How do you grip a protein surface made largely of charged side chains and glycine-rich loops? This site on a DUF3427 domain-containing protein from Moraxella has little exposed hydrophobic surface. Its arginines and lysines are flexible and comfortable in water, while its glycines offer only backbone. A binder has to pay for displacing that water with well-placed polar groups and a close fit.

The target sequence: MTANFQLNKKYKRSDVLDLIGVPKNGHRGGVYTTGYFKFENAYYLFVNIGIEGRTGHDYDNKFLSDDEIYWFAKSNAKMGQSQIQELLNPKTSINLFYREDNRDDFTYFGKVKAISYQDMKPVQITWRIVGDI

The starting design, a helical minibinder of 94 residues: SEEFERYMAEVERFAERTTELAESLDLSPDQRRAARNYKRAYRAVLRAEREAHEAGETDIPGALEDELSEATDDFESALLDHGVDFEEFERRAR

The predicted pose of the binder on its target:
């Protein structure tokens, strides 16, 4: 990972994309505008918590504790997808950004790892901050 | 500015190319709806970007970004159901 984000600092998606080096023409309408994606050697998750979204699942995303988030993957995501498998057993860091109001910027939650999952449609994952050292 | 207009030309071309590529794929009705929703959300963002630029601002409404993100997720899922990798699709449209 080439960029370090500050815990609890707020970022726009475009700021994150600038910091990690996504060219500006990739800031709209492509893979880097989806809810989670890999760029170079890291994953980036942009999570709406408790906000009514297009599918209704965004309001089901929730904090389980100060360092754990329950999260729904993209529509139609299933366990057999390589991206889901990588998220569950990552070779790279996973950076999670969240917001609780769609008028707000995203807050950097931290680097996370999956501590449990539900094999449902879509797959559901519990993220925990990778919090030591 | 010349930089902004160059950027807008690139992203407007991308919007047109994605429409052309999606039409070539013989998508199902539900998959075509996802493609239309994506196109609509993308154009709304482009309009907002031009309006912000003309007003001397850099930000667009977060709700428009959300709609595009959700429409993009849905479009990616539709393409996957059709056997098309989204990253490859995007590369061809760029």
């Amino acid at each position: 990972m080439t960029a370090n984000f500050q815990l609890n600092k707020k970022y726009k998606r475009s700021d994150v994309l600038d910091l990690i080096g996504v060219p500006k023409n990739g800031h709209r309408g492509g893979v880097y505008t989806t809810g989670y994606f890999k760029f170079e050697n890291a994953y980036y998750l942009f999570v709406n918590i408790g906000i009514e979204g297009r599918t209704g699942h965004d309001y089901d995303n929730k904090f389980l504790s100060d360092d754990e988030i329950y999260w729904f993957a993209k529509s139609n995501a299933k366990m057999g997808q390589s991206q889901i498998q990588e998220l569950l057993n990552p070779k790279t860091s996973i950076n999670l950004f969240y917001r609780e109001d769609n008028r707000d910027d995203f807050t950097y939650f931290g680097k996370v790892k999956a501590i449990s999952y539900q094999d449902m449609k879509p797959v559901q994952i519990t993220w925990r901050i990778v919090g030591d050292i | 500015s010349e930089e902004f207009e160059r950027y807008m030309a690139e992203v407007e071309r991308f919007a047109e190319r994605t429409t052309e590529l999606a039409e070539s794929l013989d998508l199902s009705p539900d998959q075509r709806r996802a493609a239309r929703n994506y196109k609509r959300a993308y154009r709304a963002v482009l309009r907002a970007e031009r309006e912000a630029h003309e007003a001397g601002e850099t930000d667009i409404p977060g709700a428009l970004e959300d709609e595009l993100s959700e429409a993009t997720d849905d479009f990616e899922s539709a393409l996957l159901d059709h056997g098309v990798d989204f990253e490859e699709f995007e590369r061809r449209a760029r």

All structures and binding effects here are computed predictions, and none is an experimental measurement. Each mutant is made from the baseline, meaning the best design so far, and compared with it.

The first mutant is p.Phe86Val, in the binder's fourth helix, where the phenylalanine rests against target Gly30 and Val31. The model suggests that this edit leaves affinity lower than before. Val86 makes no lasting contact, and binder Tyr38 and Leu68 lose their hold on target Gly29. Valine is probably too short to cover this stretch of loop.

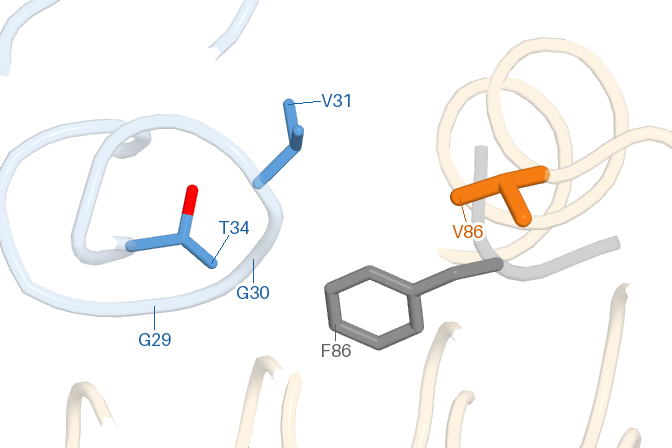
The p.Phe86Val edit beside target Gly29, Gly30, Val31 and Thr34, with the old side chain gray, the new one orange and target residues blue. Throughout, dashed lines are the polar contacts of just the one model drawn; the text goes by what most predictions agree on, which may be fewer bonds.

Next, p.Tyr7Glu is paired with p.Ala63Glu. Binder Tyr7, in the first helix, lies against target Lys24 and Asn25, while Ala63, in the third, has no steady partner. The result is a predicted loss of affinity. Glu7 only grazes target Lys24, and binder Glu10 loses its hydrogen bond to target Asn25. Lost packing at position 7 is a plausible cause.

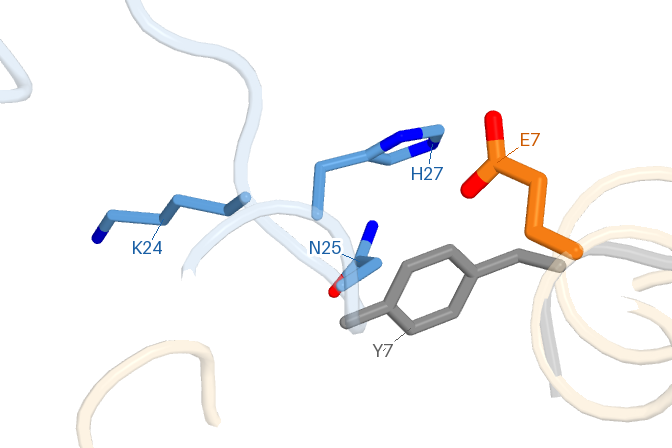
The p.Tyr7Glu edit near target Lys24, Asn25 and His27, with the old binder overlaid on the new pose.

Taken alone, p.Ala63Glu changes just that uninvolved alanine. For this mutant, predicted affinity stays level with the baseline. Glu63 finds no partner either, which points to p.Tyr7Glu as the source of the previous loss.

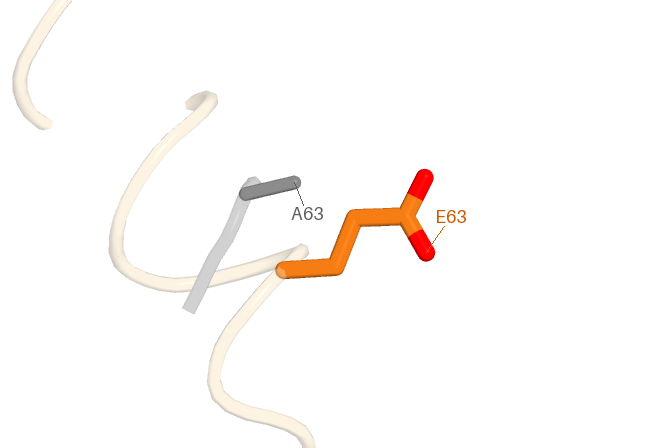
The p.Ala63Glu edit, with no target residue near enough to draw.

The pair p.Tyr42Ile and p.Glu70Asp alters a second-helix tyrosine touching target Arg28 and Gly29, and a third-helix glutamate touching target Arg54. The model leaves affinity about where it was. Ile42 falls out of contact, while Asp70 forms a salt bridge with target Arg54. A loss and a gain may cancel, or both may matter little.

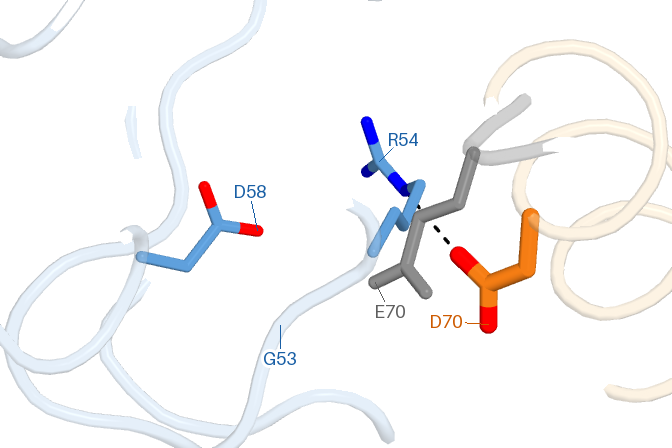
The p.Glu70Asp edit with target Gly53, Arg54 and Asp58.

Back in the first helix, p.Val11Gln replaces a valine that leans on target Asn25. Predicted affinity comes out on a par with the baseline. Gln11 merely brushes target Asn25 and Arg28, suggesting that the valine's packing contributes little here.

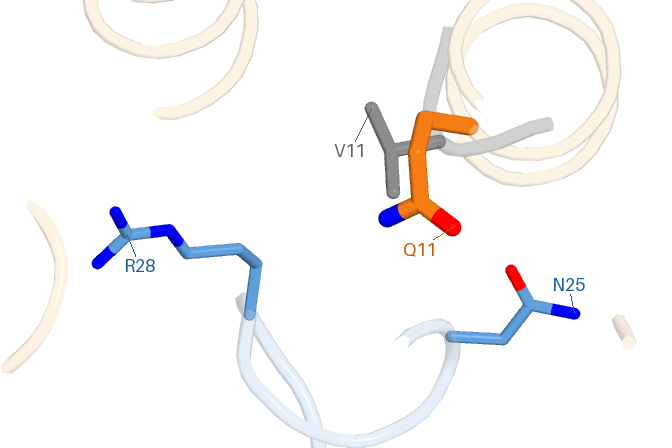
The p.Val11Gln edit with target Asn25 and Arg28.

In the third helix, p.Asp66Gln replaces an aspartate that forms a salt bridge with target Arg99. For this mutant, predicted affinity rises sharply, and it becomes the baseline. Gln66 both hydrogen-bonds to that arginine and packs against it. Binder Glu65 switches its salt bridge from target Arg28 to Arg13, and binder Leu68 and Thr72 settle against target Thr33. The longer, neutral amide may let the helix seat better, so an opposite charge need not be an arginine's best partner.

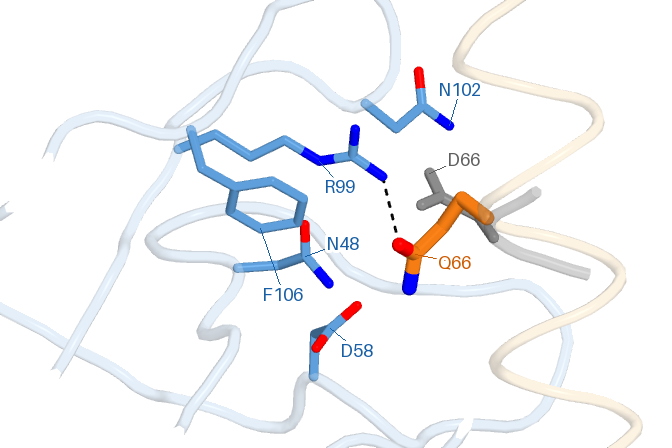
The p.Asp66Gln edit among target Asn48, Asp58, Arg99, Asn102 and Phe106.

On that background come p.Phe86Trp and p.Glu87Asp, both in the fourth helix. Binder Phe86 now touches target Gly30, Val31 and Thr34, and its neighbor Glu87 has no stable contact. The model puts affinity far lower than before. Trp86 still meets target Gly30 and Val31 but misses Thr34, and Asp87 remains unengaged. Together with the valine result, this suggests a space sized for phenylalanine, although aspartate's poor helix propensity could also contribute.

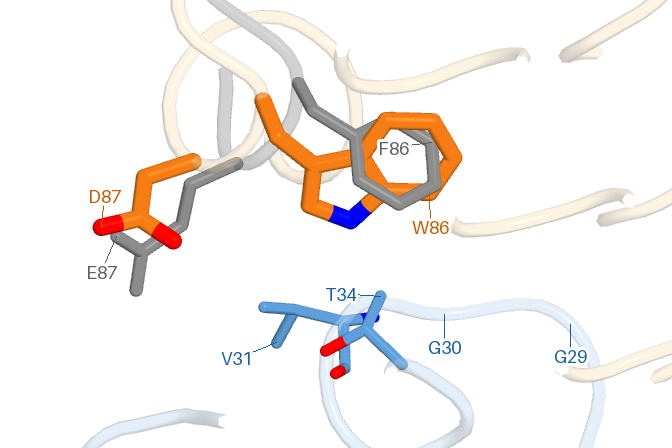
The p.Phe86Trp and p.Glu87Asp edits with target Gly29, Gly30, Val31 and Thr34.

Two acids are shortened in p.Glu49Asp and p.Glu90Asp. In the second helix, Glu49 lies along target Arg28 and pairs with its charge. In the fourth, Glu90 touches target Gly30 and hydrogen-bonds to the backbone of target Val31. The outcome is a predicted gain in affinity, and both edits join the baseline. Asp49 keeps the salt bridge, while Asp90 keeps its predecessor's contacts and adds packing against target Val31. Shorter side chains may give up less freedom on binding, though neither edit can be credited alone.

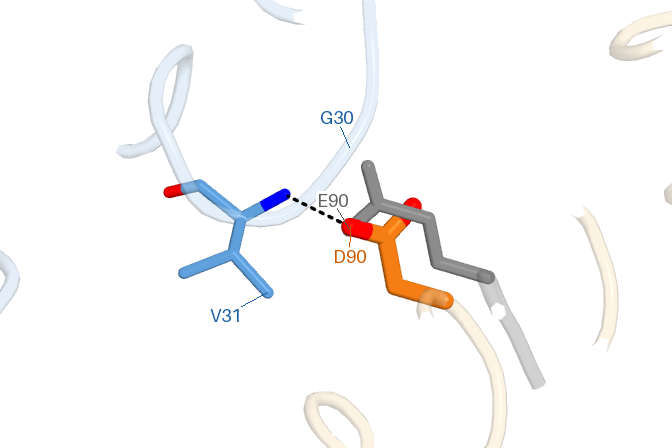
The p.Glu90Asp edit with target Gly30 and Val31.

The edits p.Tyr38Asn and p.Arg94Tyr change two residues that hydrogen-bond to target backbone. Second-helix Tyr38 bonds to target Gly30 and covers Gly29, while the binder's terminal Arg94 bonds to target Asn25 and Gly29. For this mutant, computed affinity falls steeply. Asn38 loses contact, and Tyr94 only skims target Asn25, Gly26 and Tyr32. Releasing both holds on the same stretch of target probably explains the drop.

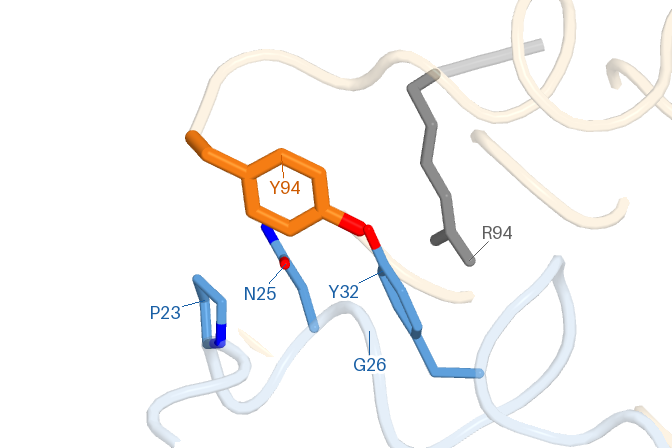
The p.Arg94Tyr edit near target Pro23, Asn25, Gly26 and Tyr32, with the old binder overlaid on the new pose.

Toward opposite ends of the third helix sit p.Gly62Tyr and p.Leu80Gln. Gly62 scarcely reaches target Arg99 and Asn102, and Leu80 rests on target Gln81. The model suggests that affinity is essentially unchanged. Tyr62 spreads over target Arg103, Asp104 and Asp105, hydrogen-bonding to the last, but Gln80 keeps only a faint contact and binder Ala63 loses a backbone hydrogen bond to target Asn102. The new contacts may simply offset the lost ones.

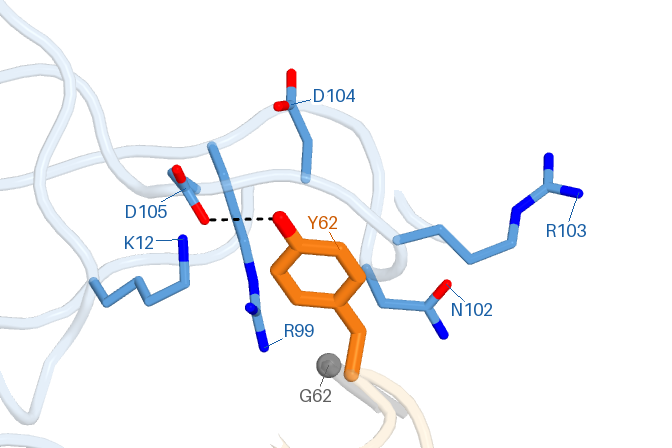
The p.Gly62Tyr edit with target Lys12, Arg99 and Asn102 through Asp105.

In the same helix, p.Thr72Ser accompanies p.Leu80Glu. Thr72 hydrogen-bonds to target Thr33 and nestles against it and Thr34, while Leu80 touches target Gln81. The prediction is parity with the baseline. Ser72 preserves the hydrogen bond, and Glu80 trades packing for a hydrogen bond to the same glutamine, apparently an even exchange.

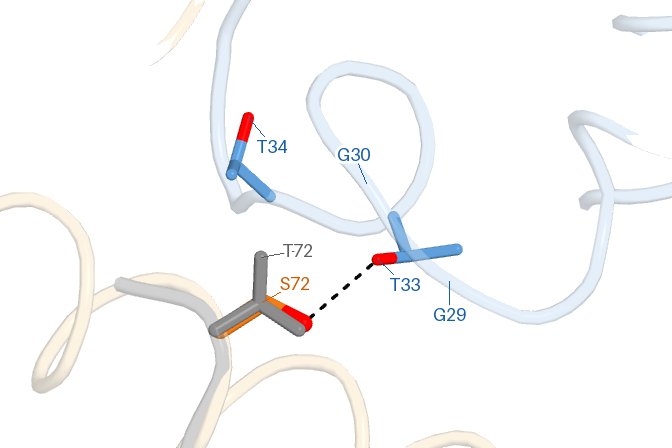
The p.Thr72Ser edit with target Gly29, Gly30, Thr33 and Thr34.

Another third-helix pair is p.Gly62Thr and p.Asp81Ala. The glycine lies at the fringe of target Arg99 and Asn102, and the aspartate hydrogen-bonds to target Asn76. For this mutant, modelled affinity holds level. Thr62 reaches target Arg103, while Ala81 gives up the hydrogen bond. That bond seems either minor or compensated.

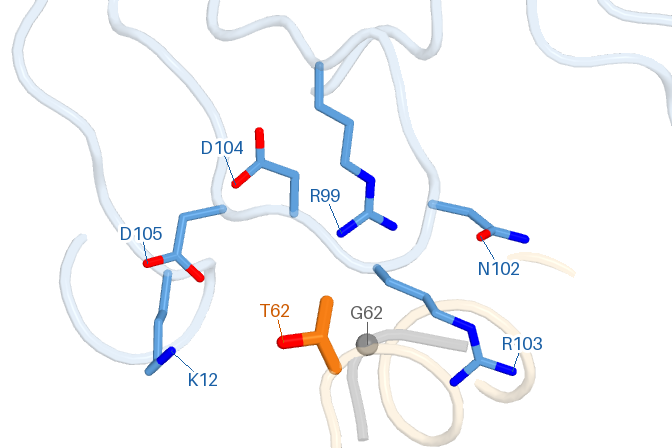
The p.Gly62Thr edit with target Lys12, Arg99 and Asn102 through Asp105.

By itself, p.Thr72Ser removes a methyl group from the residue facing target Thr33 and Thr34. The model leaves affinity about where it was. Ser72 touches both threonines and keeps the hydrogen bond, so the methyl looks dispensable.

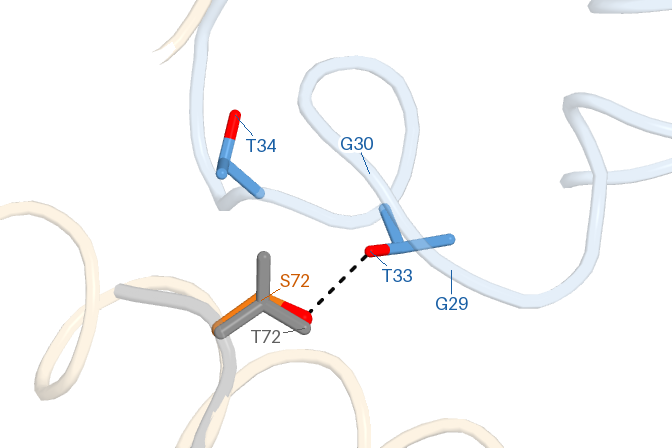
The lone p.Thr72Ser edit beside target Gly29, Gly30, Thr33 and Thr34.

Midway along the third helix are p.Glu70Val and p.Asp73Glu. Glu70 contacts target Gly53 and Arg54, bonding to the arginine's backbone, but sits near the like charge of target Asp58. Binder Asp73 touches target Thr34 and Lys74 and bonds to the backbone of target Gly35. The pair gives a predicted loss of affinity. Val70 retains only packing against the arginine, Glu73 keeps the aspartate's contacts, and binder Glu65 swaps its salt bridges with target Arg13 and Arg99 for one with Arg28. Either a longer acid or a branched valine could be nudging the helix out of place.

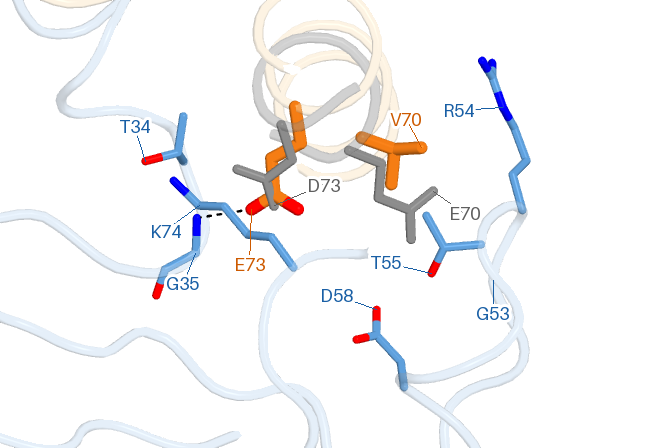
The p.Asp73Glu and p.Glu70Val edits with target residues including Thr34, Gly35, Arg54, Asp58 and Lys74.

The combination of p.Gly62Asn and p.Glu87Arg changes the glycine near target Arg99 and Asn102, plus a glutamate that now rests on target Val31. For this mutant, predicted affinity rises, and both edits are carried forward. Asn62 hydrogen-bonds to target Lys12 and Asp105 and to the backbone of target Arg103 and Asp104. Binder Arg87 only grazes target Val31 and Lys38. A compact amide that both donates and accepts hydrogen bonds seems well suited to the target's polar loop, though the charge reversal at position 87 may share the credit.

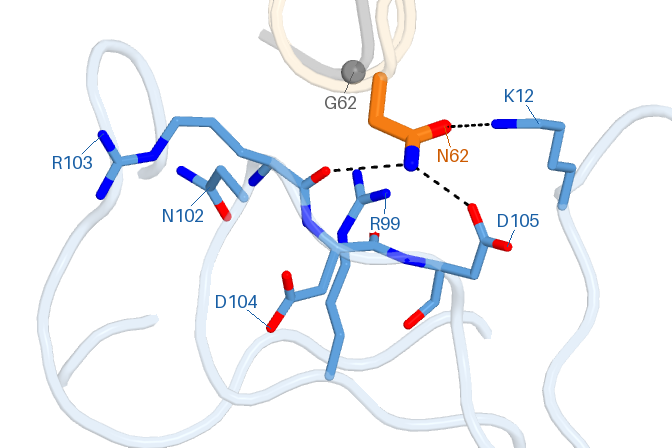
The p.Gly62Asn edit with target Lys12, Arg99 and Asn102 through Asp105.

Now p.Tyr7Val is combined with p.Glu70Asn. In this baseline, Tyr7 lies against target Lys24 and Asn25 and hydrogen-bonds to target Arg28, while binder Glu70 has no steady contact. The model suggests no real change in affinity. Val7 still packs against target Lys24, and Asn70 meets target His57. Position 7 may need some nonpolar packing, which glutamate failed to supply, more than an aromatic ring.

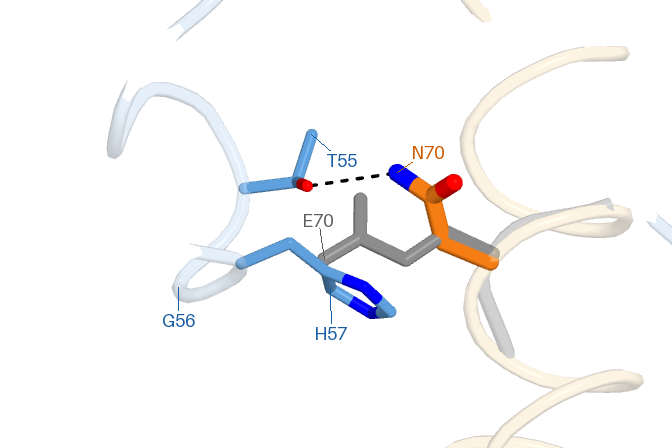
The p.Glu70Asn edit with target Thr55, Gly56 and His57.

The edit p.Tyr38Asn returns alongside p.Glu70Leu. Tyr38 currently covers target Gly29 and bonds to its backbone, and binder Glu70 is unpaired. The result is predicted parity. Asn38 again loses contact and Leu70 hardly reaches target Arg54 and Asp58, but binder Leu68 and Thr72 pick up packing along target Arg28 to Gly30, perhaps compensating. This implicates p.Arg94Tyr in the earlier steep drop, although the baseline has since changed.

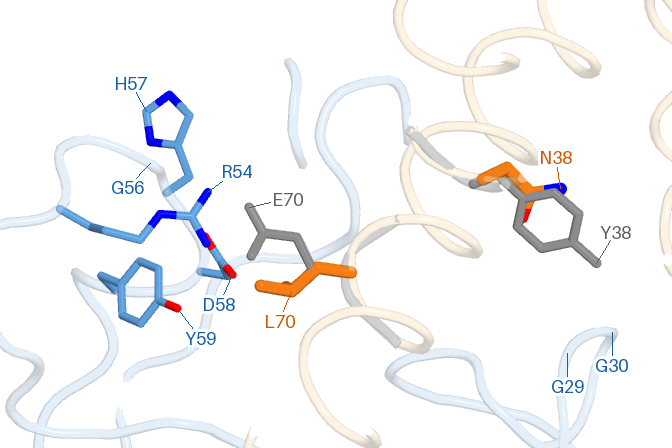
The p.Glu70Leu and p.Tyr38Asn edits with target residues including Gly29, Gly30, Arg54 and Asp58.

With p.Asp49Glu and p.Asn62His, the changes fall on the aspartate paired with target Arg28 and the asparagine bonded to target Lys12 and Arg103 through Asp105. For this mutant, predicted affinity falls. Glu49 retains the salt bridge, and His62 still lies against the loop but hydrogen-bonds only to target Asp105. The thinner hydrogen-bond network is a likely cause, though the longer acid may also cost something.

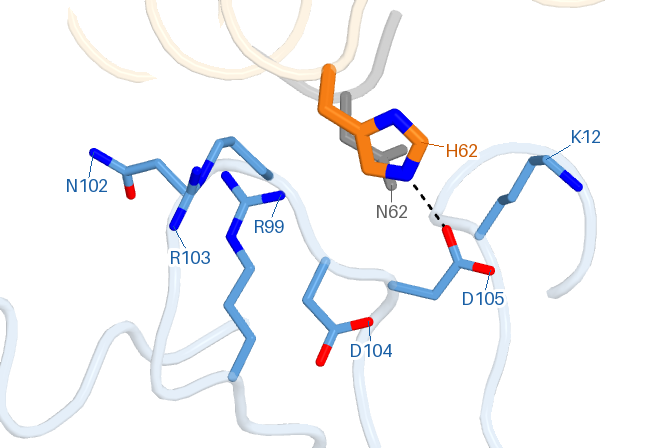
The p.Asn62His edit with target Lys12, Arg99 and Asn102 through Asp105.

The best design of the series carries p.Glu49Asp, p.Gly62Asn, p.Asp66Gln, p.Glu87Arg and p.Glu90Asp, and its predicted affinity is far above that of the starting design.

Its sequence: SEEFERYMAEVERFAERTTELAESLDLSPDQRRAARNYKRAYRAVLRADREAHEAGETDIPNALEQELSEATDDFESALLDHGVDFREFDRRAR

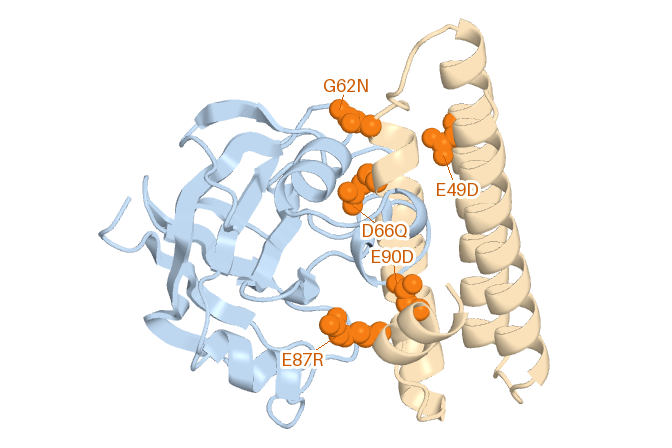
The whole final complex, with the target pale blue, the binder pale orange and side chains that differ from the start as orange spheres.

For this target, the predictions favor a polar third helix with side chains of the appropriate reach. The clearest preference is glutamine at binder position 66, against target Arg99. Asparagine at 62, facing target Arg103 through Asp105, and aspartates at 49 and 90, facing target Arg28 and the Val31 backbone, are also favored, though their support comes from paired edits. Binder Glu65, Ser69 and Asp73 complete the central polar contacts, and either threonine or serine supplies the hydroxyl at 72.

Around the target's glycine-rich loop, the predictions favor phenylalanine at binder position 86, a side chain able to pack at 7, and probably arginine at 94. Positions 11, 63 and 80 appear more forgiving. The changes to avoid are shrinking or enlarging binder Phe86, placing glutamate at 7 or tyrosine at 94, and combining valine at 70 with glutamate at 73, or histidine at 62 with glutamate at 49.